# Designing a minibinder against an Orc1-like AAA ATPase domain-containing protein

The target was an Orc1-like AAA ATPase domain-containing protein from Actinomycetes.

Target sequence: MRLFGRQDEIRRLRDLIGAAGAGQGGALVLRGEVGIGKSTLLGHAREAAGFRIIQTSGSEFETHLPYASLHQLAAPVLDRLADVLPPQRSAMEVAFGLATGTPDPFRIGLATLSLLAAAAQEQPLICLVDDAQWLDPASAGALAFVARRIAAEPVAMFFAVRTPSDPTDLDDLPGLTVEGLSDADARNLLAVKSHVALDDRVRDRIVAEAHGNPSRCGNCPAAGVSRHRIRRRCRPASSAATGPGWTTFRRMRGHC

Starting binder: SKKKIIKRTERIFIADGFFNEASEKLFEMLAEGNHDTEKFEKLLKKLDDEAAKMMEDLIAAVQ

Predicted structure:
Amino acid sequence: MRLFGRQDEIRRLRDLIGAAGAGQGGALVLRGEVGIGKSTLLGHAREAAGFRIIQTSGSEFETHLPYASLHQLAAPVLDRLADVLPPQRSAMEVAFGLATGTPDPFRIGLATLSLLAAAAQEQPLICLVDDAQWLDPASAGALAFVARRIAAEPVAMFFAVRTPSDPTDLDDLPGLTVEGLSDADARNLLAVKSHVALDDRVRDRIVAEAHGNPSRCGNCPAAGVSRHRIRRRCRPASSAATGPGWTTFRRMRGHC
Amino acid sequence: SKKKIIKRTERIFIADGFFNEASEKLFEMLAEGNHDTEKFEKLLKKLDDEAAKMMEDLIAAVQ
Repeated sequence: MRLFGRQDEIRRLRDLIGAAGAGQGGALVLRGEVGIGKSTLLGHAREAAGFRIIQTSGSEFETHLPYASLHQLAAPVLDRLADVLPPQRSAMEVAFGLATGTPDPFRIGLATLSLLAAAAQEQPLICLVDDAQWLDPASAGALAFVARRIAAEPVAMFFAVRTPSDPTDLDDLPGLTVEGLSDADARNLLAVKSHVALDDRVRDRIVAEAHGNPSRCGNCPAAGVSRHRIRRRCRPASSAATGPGWTTFRRMRGHC
Repeated sequence: SKKKIIKRTERIFIADGFFNEASEKLFEMLAEGNHDTEKFEKLLKKLDDEAAKMMEDLIAAVQ
């Protein structure tokens, strides 16, 4: 699928994927309003050659089900639990309802990290998490835990978050704001999706009324009145803010 | 495979700020195949609770 006006965002995704393929993993959180193209950008990452893809999606109706989204993500690689330390494997089995007990979030995070790292040794791994604003809090915590600790693993993690959304454990991860398309890029998208030649004035009105949101260009050519201009380019996230000093579960101590 | 698990745990210790003289010695002892239970217990007491939990899991798996 062609992603009009998204060359910088695609480059950012491609760079993270390339680094992960070289054994330097990382995470990126895509933020933007509904229909702005976050899922399409995730789809671009799904096409990376030489990577195994695992994915999950948050569900508005499952936000109360502890570890449901994590279970969905891990399902394709659960055969790798044999490579996870026994206490961590047991903790993950409790999390997924396969054993009785009280979930241990720390061991579940370690188990998830070990599981994904083991799968990634067979083939570099991309994890896609769509609608992350609707992750159950337990899954969000475990995924954020892992996302902070994959720098030495061939794992790339991508999250898509609709804005506005409540604060989550993902807020401290590197982010990328996905903004509206320019009028020129919206016009190009409309031309690709239209089955009928449009009069120039109708096309321009539809583009203006879409407010740079690609779903409006593709889903409803006769949509409402434009009230917005195409915004300035996305701001890059600062990766320096995610250094090791902020990731401790306990008090910070001096390094050796 | 045991070498990989030890190395991954060490990277986590460094990244999370748990790495200190005690943990360095523990990783050395594991790499050497050392079985001195008393020394392991003494060094474990010098770690924070979360770090100690992670190290205990590793020791149990490697021994």

All structures and binding outcomes were predicted by computation, not measured.

## Trial 1: A61G

A61G removed a methyl group from helix 4 of the starting binder, the first baseline, which had no reliable placement on the target. When it was introduced, predicted binding weakened. The variant could not be placed either, so no contacts explained the loss.

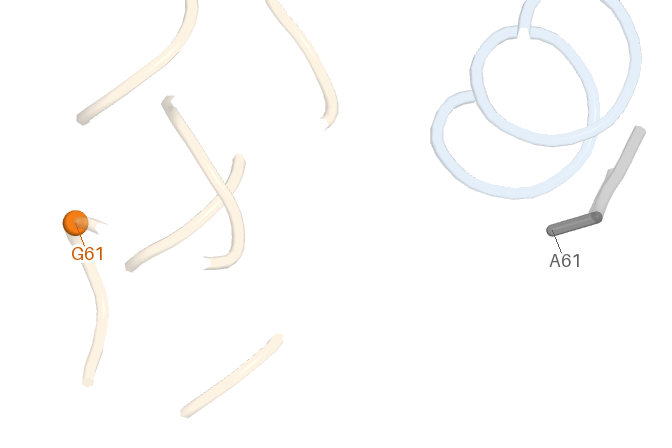
A61G, with the old side chain gray and the new residue orange; target residues, otherwise blue, are too distant to appear. Here and below, any dashes link polar atoms that lie close in one sampled model; the description keeps to bonds found in a majority of the models.

## Trial 2: R8S

R8S shortened a helix 1 arginine whose contacts were uncertain. The mutant was expected to bind less avidly than the baseline. Its position also remained unresolved, leaving the cause unclear.

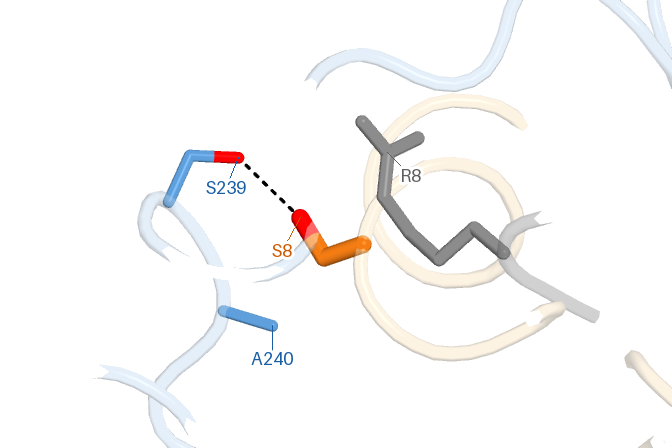
R8S, overlaid on the variant's pose, with target S239 and A240.

## Trial 3: K53I

K53I replaced a helix 4 lysine with no established partners. The bottom line was improved predicted binding, and K53I entered the baseline. The binder now had a defined position, with I53 against target F106 and R107. Isoleucine probably suited the aromatic ring while removing a positive charge beside the arginine.

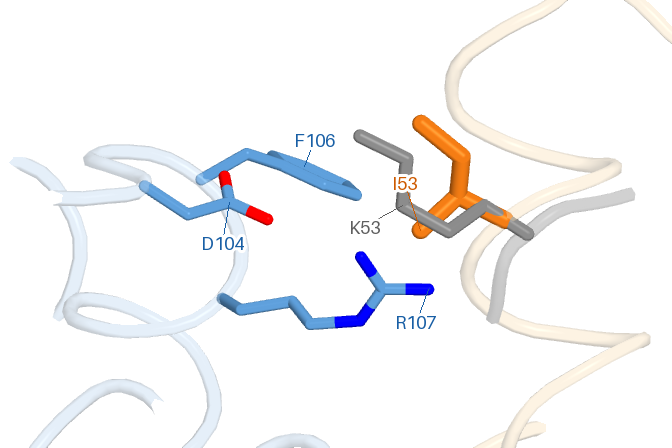
K53I with target D104, F106 and R107.

## Trial 4: E50W

E50W enlarged a helix 4 glutamate that rested on target F106. With this substitution, predicted binding fell sharply below the baseline. The binder no longer docked convincingly, perhaps because the indole was too bulky to fit.

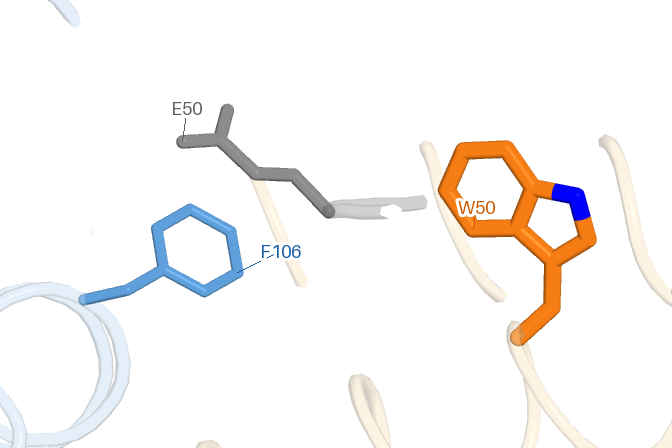
E50W, overlaid on the baseline pose, with target F106.

## Trial 5: D57W

D57W replaced a helix 4 aspartate that touched target P87 and R107, hydrogen-bonding to Q88 and forming a salt bridge with R107. The mutant was predicted to bind less tightly than the baseline. Tryptophan lay against target P87, Q88, R107, L110 and A111, but the broader packing apparently could not repay the lost polar bonds.

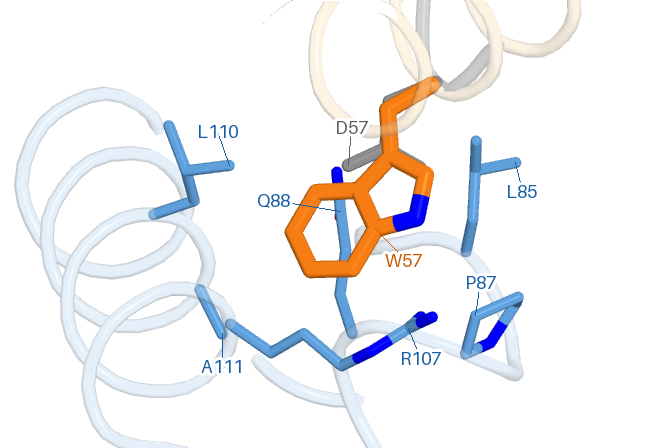
D57W, overlaid on the variant's pose, with target P87, Q88, R107, L110 and A111.

## Trial 6: M54Y

M54Y exchanged a helix 4 methionine nestled against target F106 and L110. The verdict was much poorer predicted binding. No dependable pose remained, suggesting that a rigid ring with a polar tip fitted badly where flexible methionine had sat.

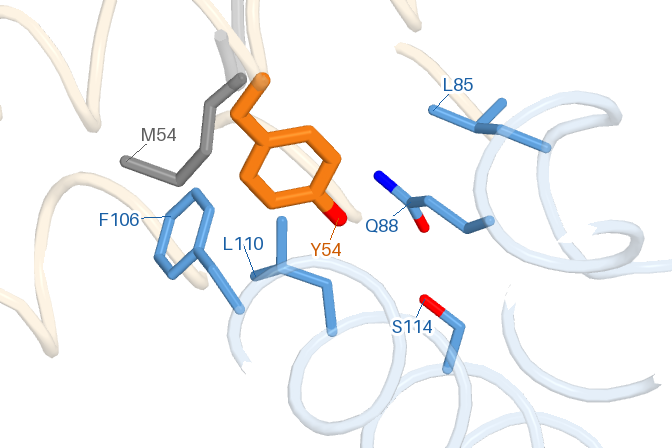
M54Y with target L85, Q88, F106, L110 and S114.

## Trial 7: K4R

K4R changed a helix 1 lysine that only grazed target Q121. When it was added to the baseline, modelled binding improved, and it was kept. Arginine both leaned on and hydrogen-bonded to Q121, probably helped by its longer reach and additional donor groups.

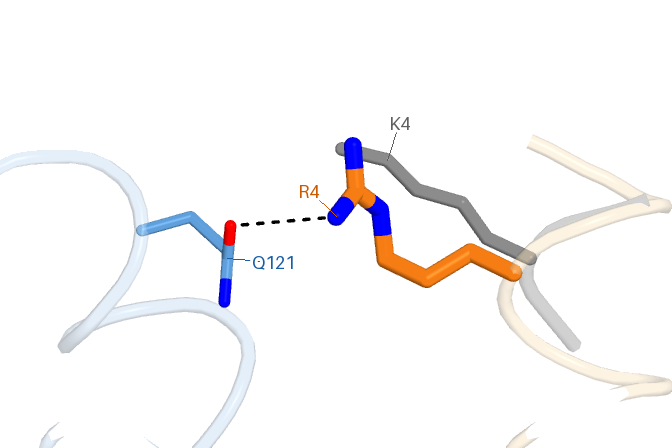
K4R with target Q121.

## Trial 8: E50Q

E50Q neutralized the binder glutamate beside target F106. The mutant was expected to bind far less avidly than the baseline. Glutamine still touched F106, but the binder shifted, losing its R4 hydrogen bond to target Q121 and its I12 contact with target R149. Since size hardly changed, charge may have mattered, although no salt bridge explained why.

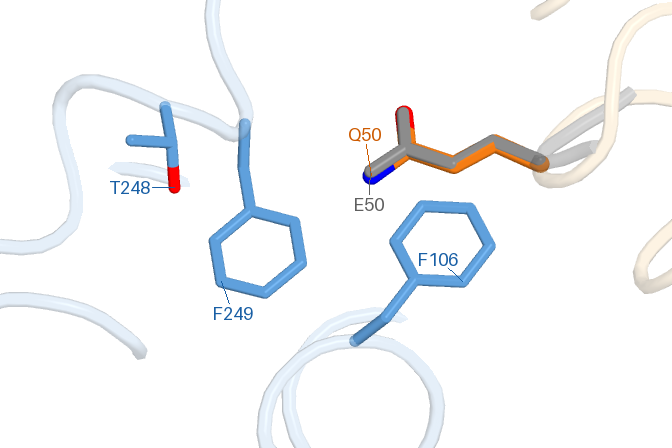
E50Q, overlaid on the variant's pose, with target F106, T248 and F249.

## Trial 9: D57G

D57G deleted the binder side chain that touched target P87 and bonded to Q88 and R107. The result was much poorer computed binding. The pose became uncertain, plausibly because the hydrogen bond and salt bridge were gone; glycine may also have loosened the helix.

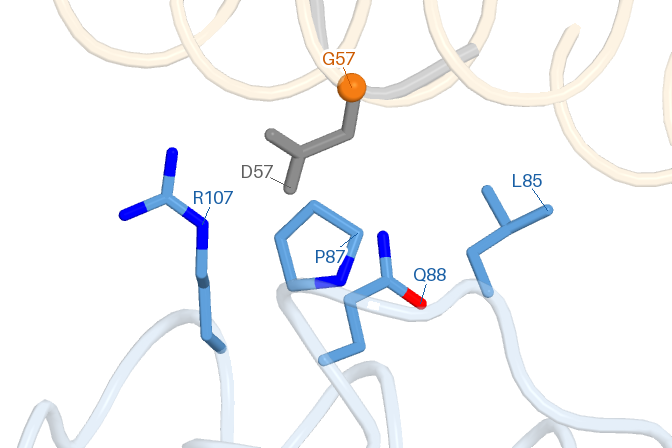
D57G, overlaid on the baseline pose, with target L85, P87, Q88 and R107.

## Trial 10: D16Q

D16Q replaced the helix 1 aspartate salt-bridged to target R149. When it was introduced into the baseline, predicted binding weakened greatly. The binder lost its defined placement, probably because a neutral amide could not sustain the charge pair.

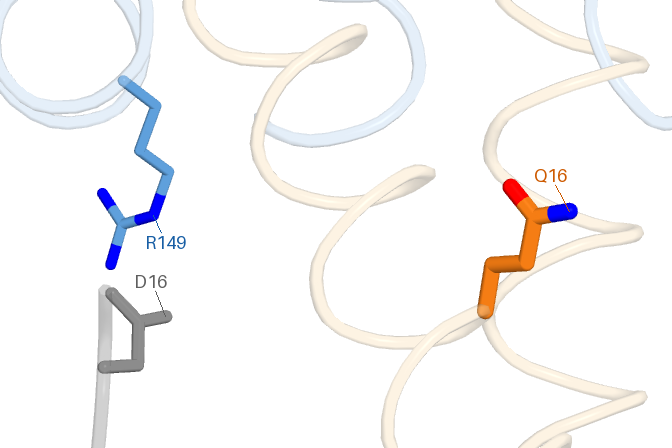
D16Q, overlaid on the baseline pose, with target R149.

## Trial 11: R8Q

R8Q altered the binder arginine that now lay against target L113 and formed a salt bridge with E153. The mutant was predicted to bind far more weakly than the baseline. Glutamine hydrogen-bonded to target S114 and E153, while binder R4 and D57 lost their hydrogen bonds to target Q121 and Q88. The new bonds apparently could not replace arginine's charge and reach.

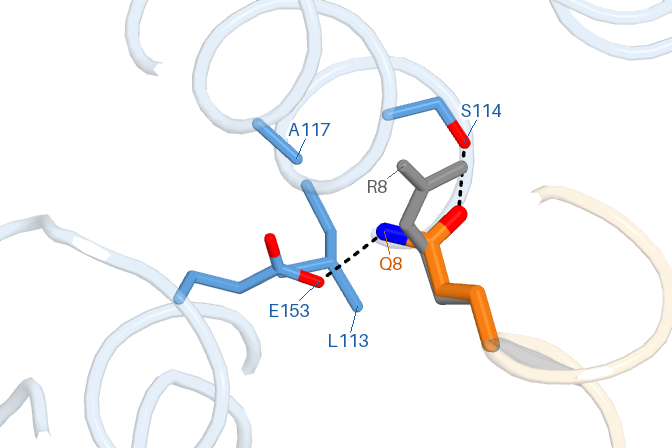
R8Q with target L113, S114, A117 and E153.

## Trial 12: A61G

A61G was tried again, with the binder's alanine now resting on target L85. The bottom line was improved predicted binding, and A61G joined the baseline. Glycine merely brushed target L85 and P86, but binder D57 gained packing against target Q88 and R107. Losing the methyl may have let the helix settle closer, a benefit presumably unavailable to the poorly placed binder of trial 1.

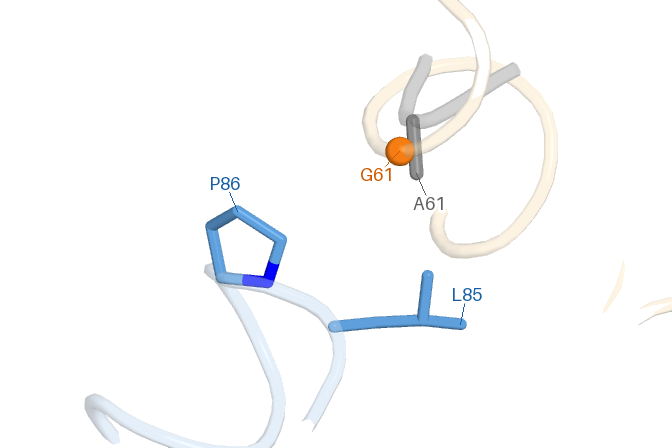
A61G with target L85 and P86.

## Trial 13: E50Q

E50Q was repeated, with the binder's glutamate still against target F106. When it was made in the updated baseline, modelled binding dropped steeply. No reliable pose survived, again suggesting a role for the negative charge.

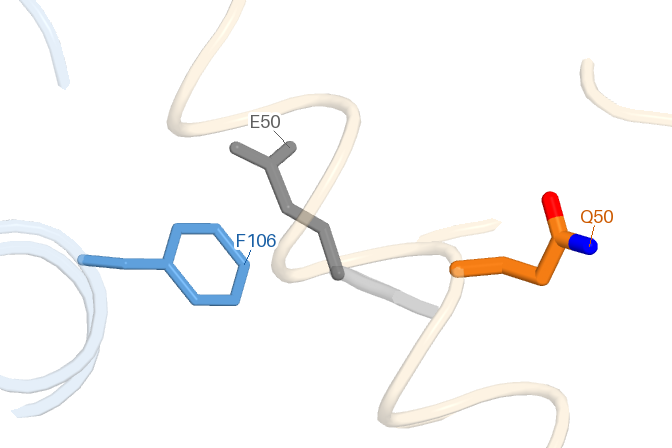
E50Q, overlaid on the baseline pose, with target F106.

## Trial 14: L58M

L58M swapped a helix 4 leucine in marginal contact with target L85. The mutant was expected to bind less avidly than the baseline. Methionine touched L85 just as lightly, so the contacts did not explain the decline.

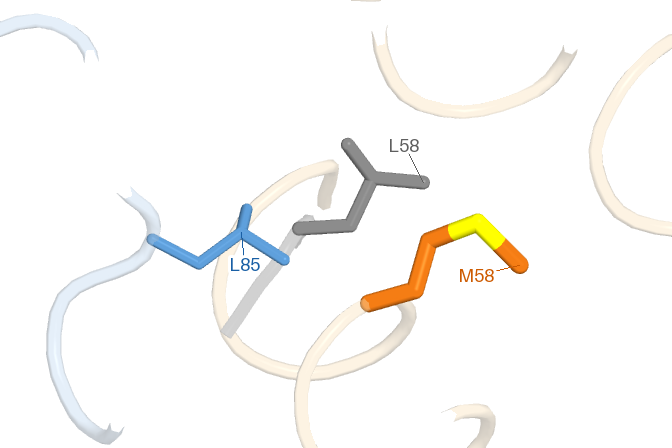
L58M with target L85.

## Trial 15: I5H

I5H replaced a helix 1 isoleucine seated against target L85. The verdict was much poorer predicted binding. The binder could not be placed with confidence, probably because polar histidine was a poor partner for leucine.

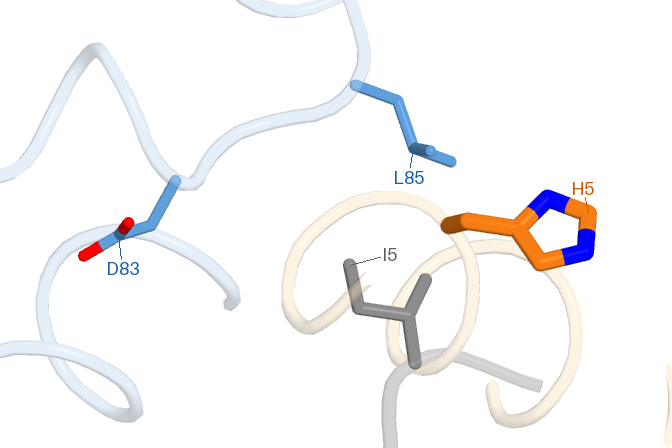
I5H, overlaid on the baseline pose, with target D83 and L85.

## Trial 16: D57M

D57M replaced the binder aspartate that lay against target P87, Q88 and R107 and bonded to the latter two. On its introduction into the baseline, computed binding weakened greatly. Docking became uncertain, which, together with the tryptophan and glycine results, implied a need for the carboxylate's polar bonds.

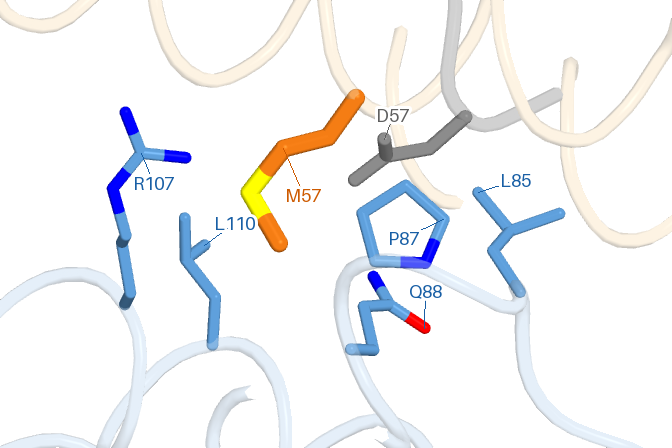
D57M with target L85, P87, Q88, R107 and L110.

## Trial 17: V62F

V62F enlarged a helix 4 valine that had no persistent target contact. The mutant was predicted to bind more avidly than the baseline and replaced it. Phenylalanine found no lasting partner either, but binder L58 and A60 gained packing against target L85 and P87, respectively. The benefit was probably indirect, perhaps through repositioning of the helix end.

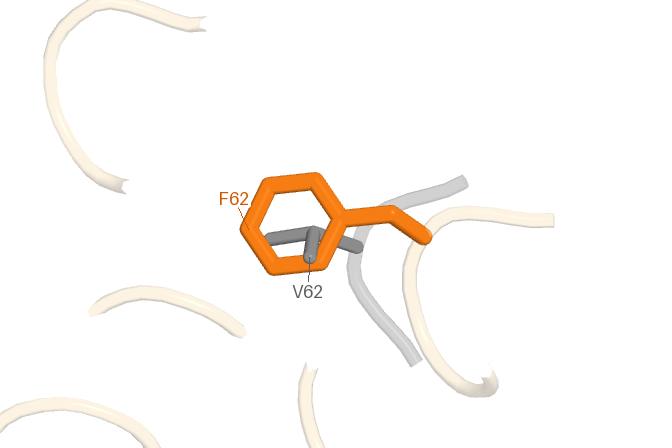
V62F, with no target residue near enough to draw.

## Trial 18: I5H

I5H was repeated, with the binder's isoleucine still touching target L85. The bottom line was again much poorer predicted binding. The pose was once more unresolved, reinforcing the inference that this position needed a nonpolar side chain.

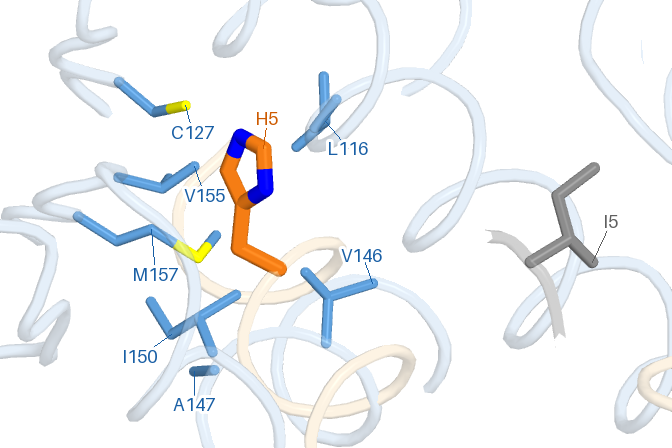
I5H, overlaid on the baseline pose, with target residues including L116, V146, I150 and V155.

## The final design and what the target wanted

The best design carried K4R/K53I/A61G/V62F. It had a confidently modelled interface and was predicted to bind far better than the starting binder.

Final binder: SKKRIIKRTERIFIADGFFNEASEKLFEMLAEGNHDTEKFEKLLKKLDDEAAIMMEDLIAGFQ

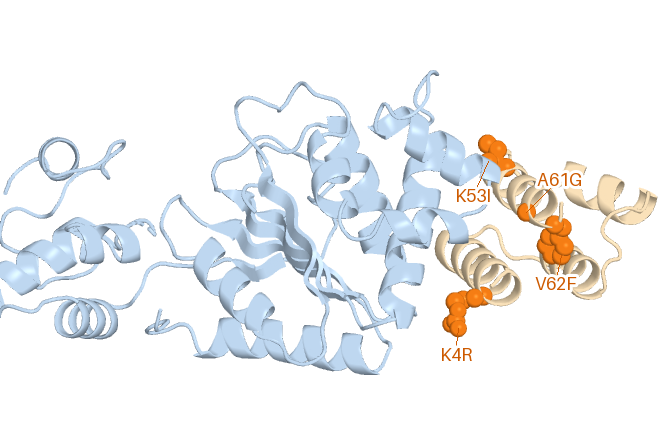
The final complex, with the target pale blue, the binder pale orange and the side chains changed by K4R/K53I/A61G/V62F as orange spheres.

The predictions favored nonpolar packing from binder helices 1 and 4. I53 and flexible M54 met target F106, with M54 also reaching L110. Binder I5 and L58 covered target L85, binder I12 met target L113 and R149, and binder A60 met target P87.

They also favored matched polar partners: arginine at binder position 4 for target Q121, arginine at 8 for target E153, aspartate at 16 for target R149, and aspartate at 57 for target Q88 and R107. Binder R11 also paired with target E153 but, like I12 and A60, was never varied. Glutamate was preferred at 50 for unclear reasons. Glycine at 61 and phenylalanine at 62 seemed to help indirectly, glycine only once the binder had a defined pose.

The predictions argued against removing charge at binder positions 8, 16, 50 or 57, placing large aromatics at 50, 54 or 57, or using histidine at 5 or methionine at 58.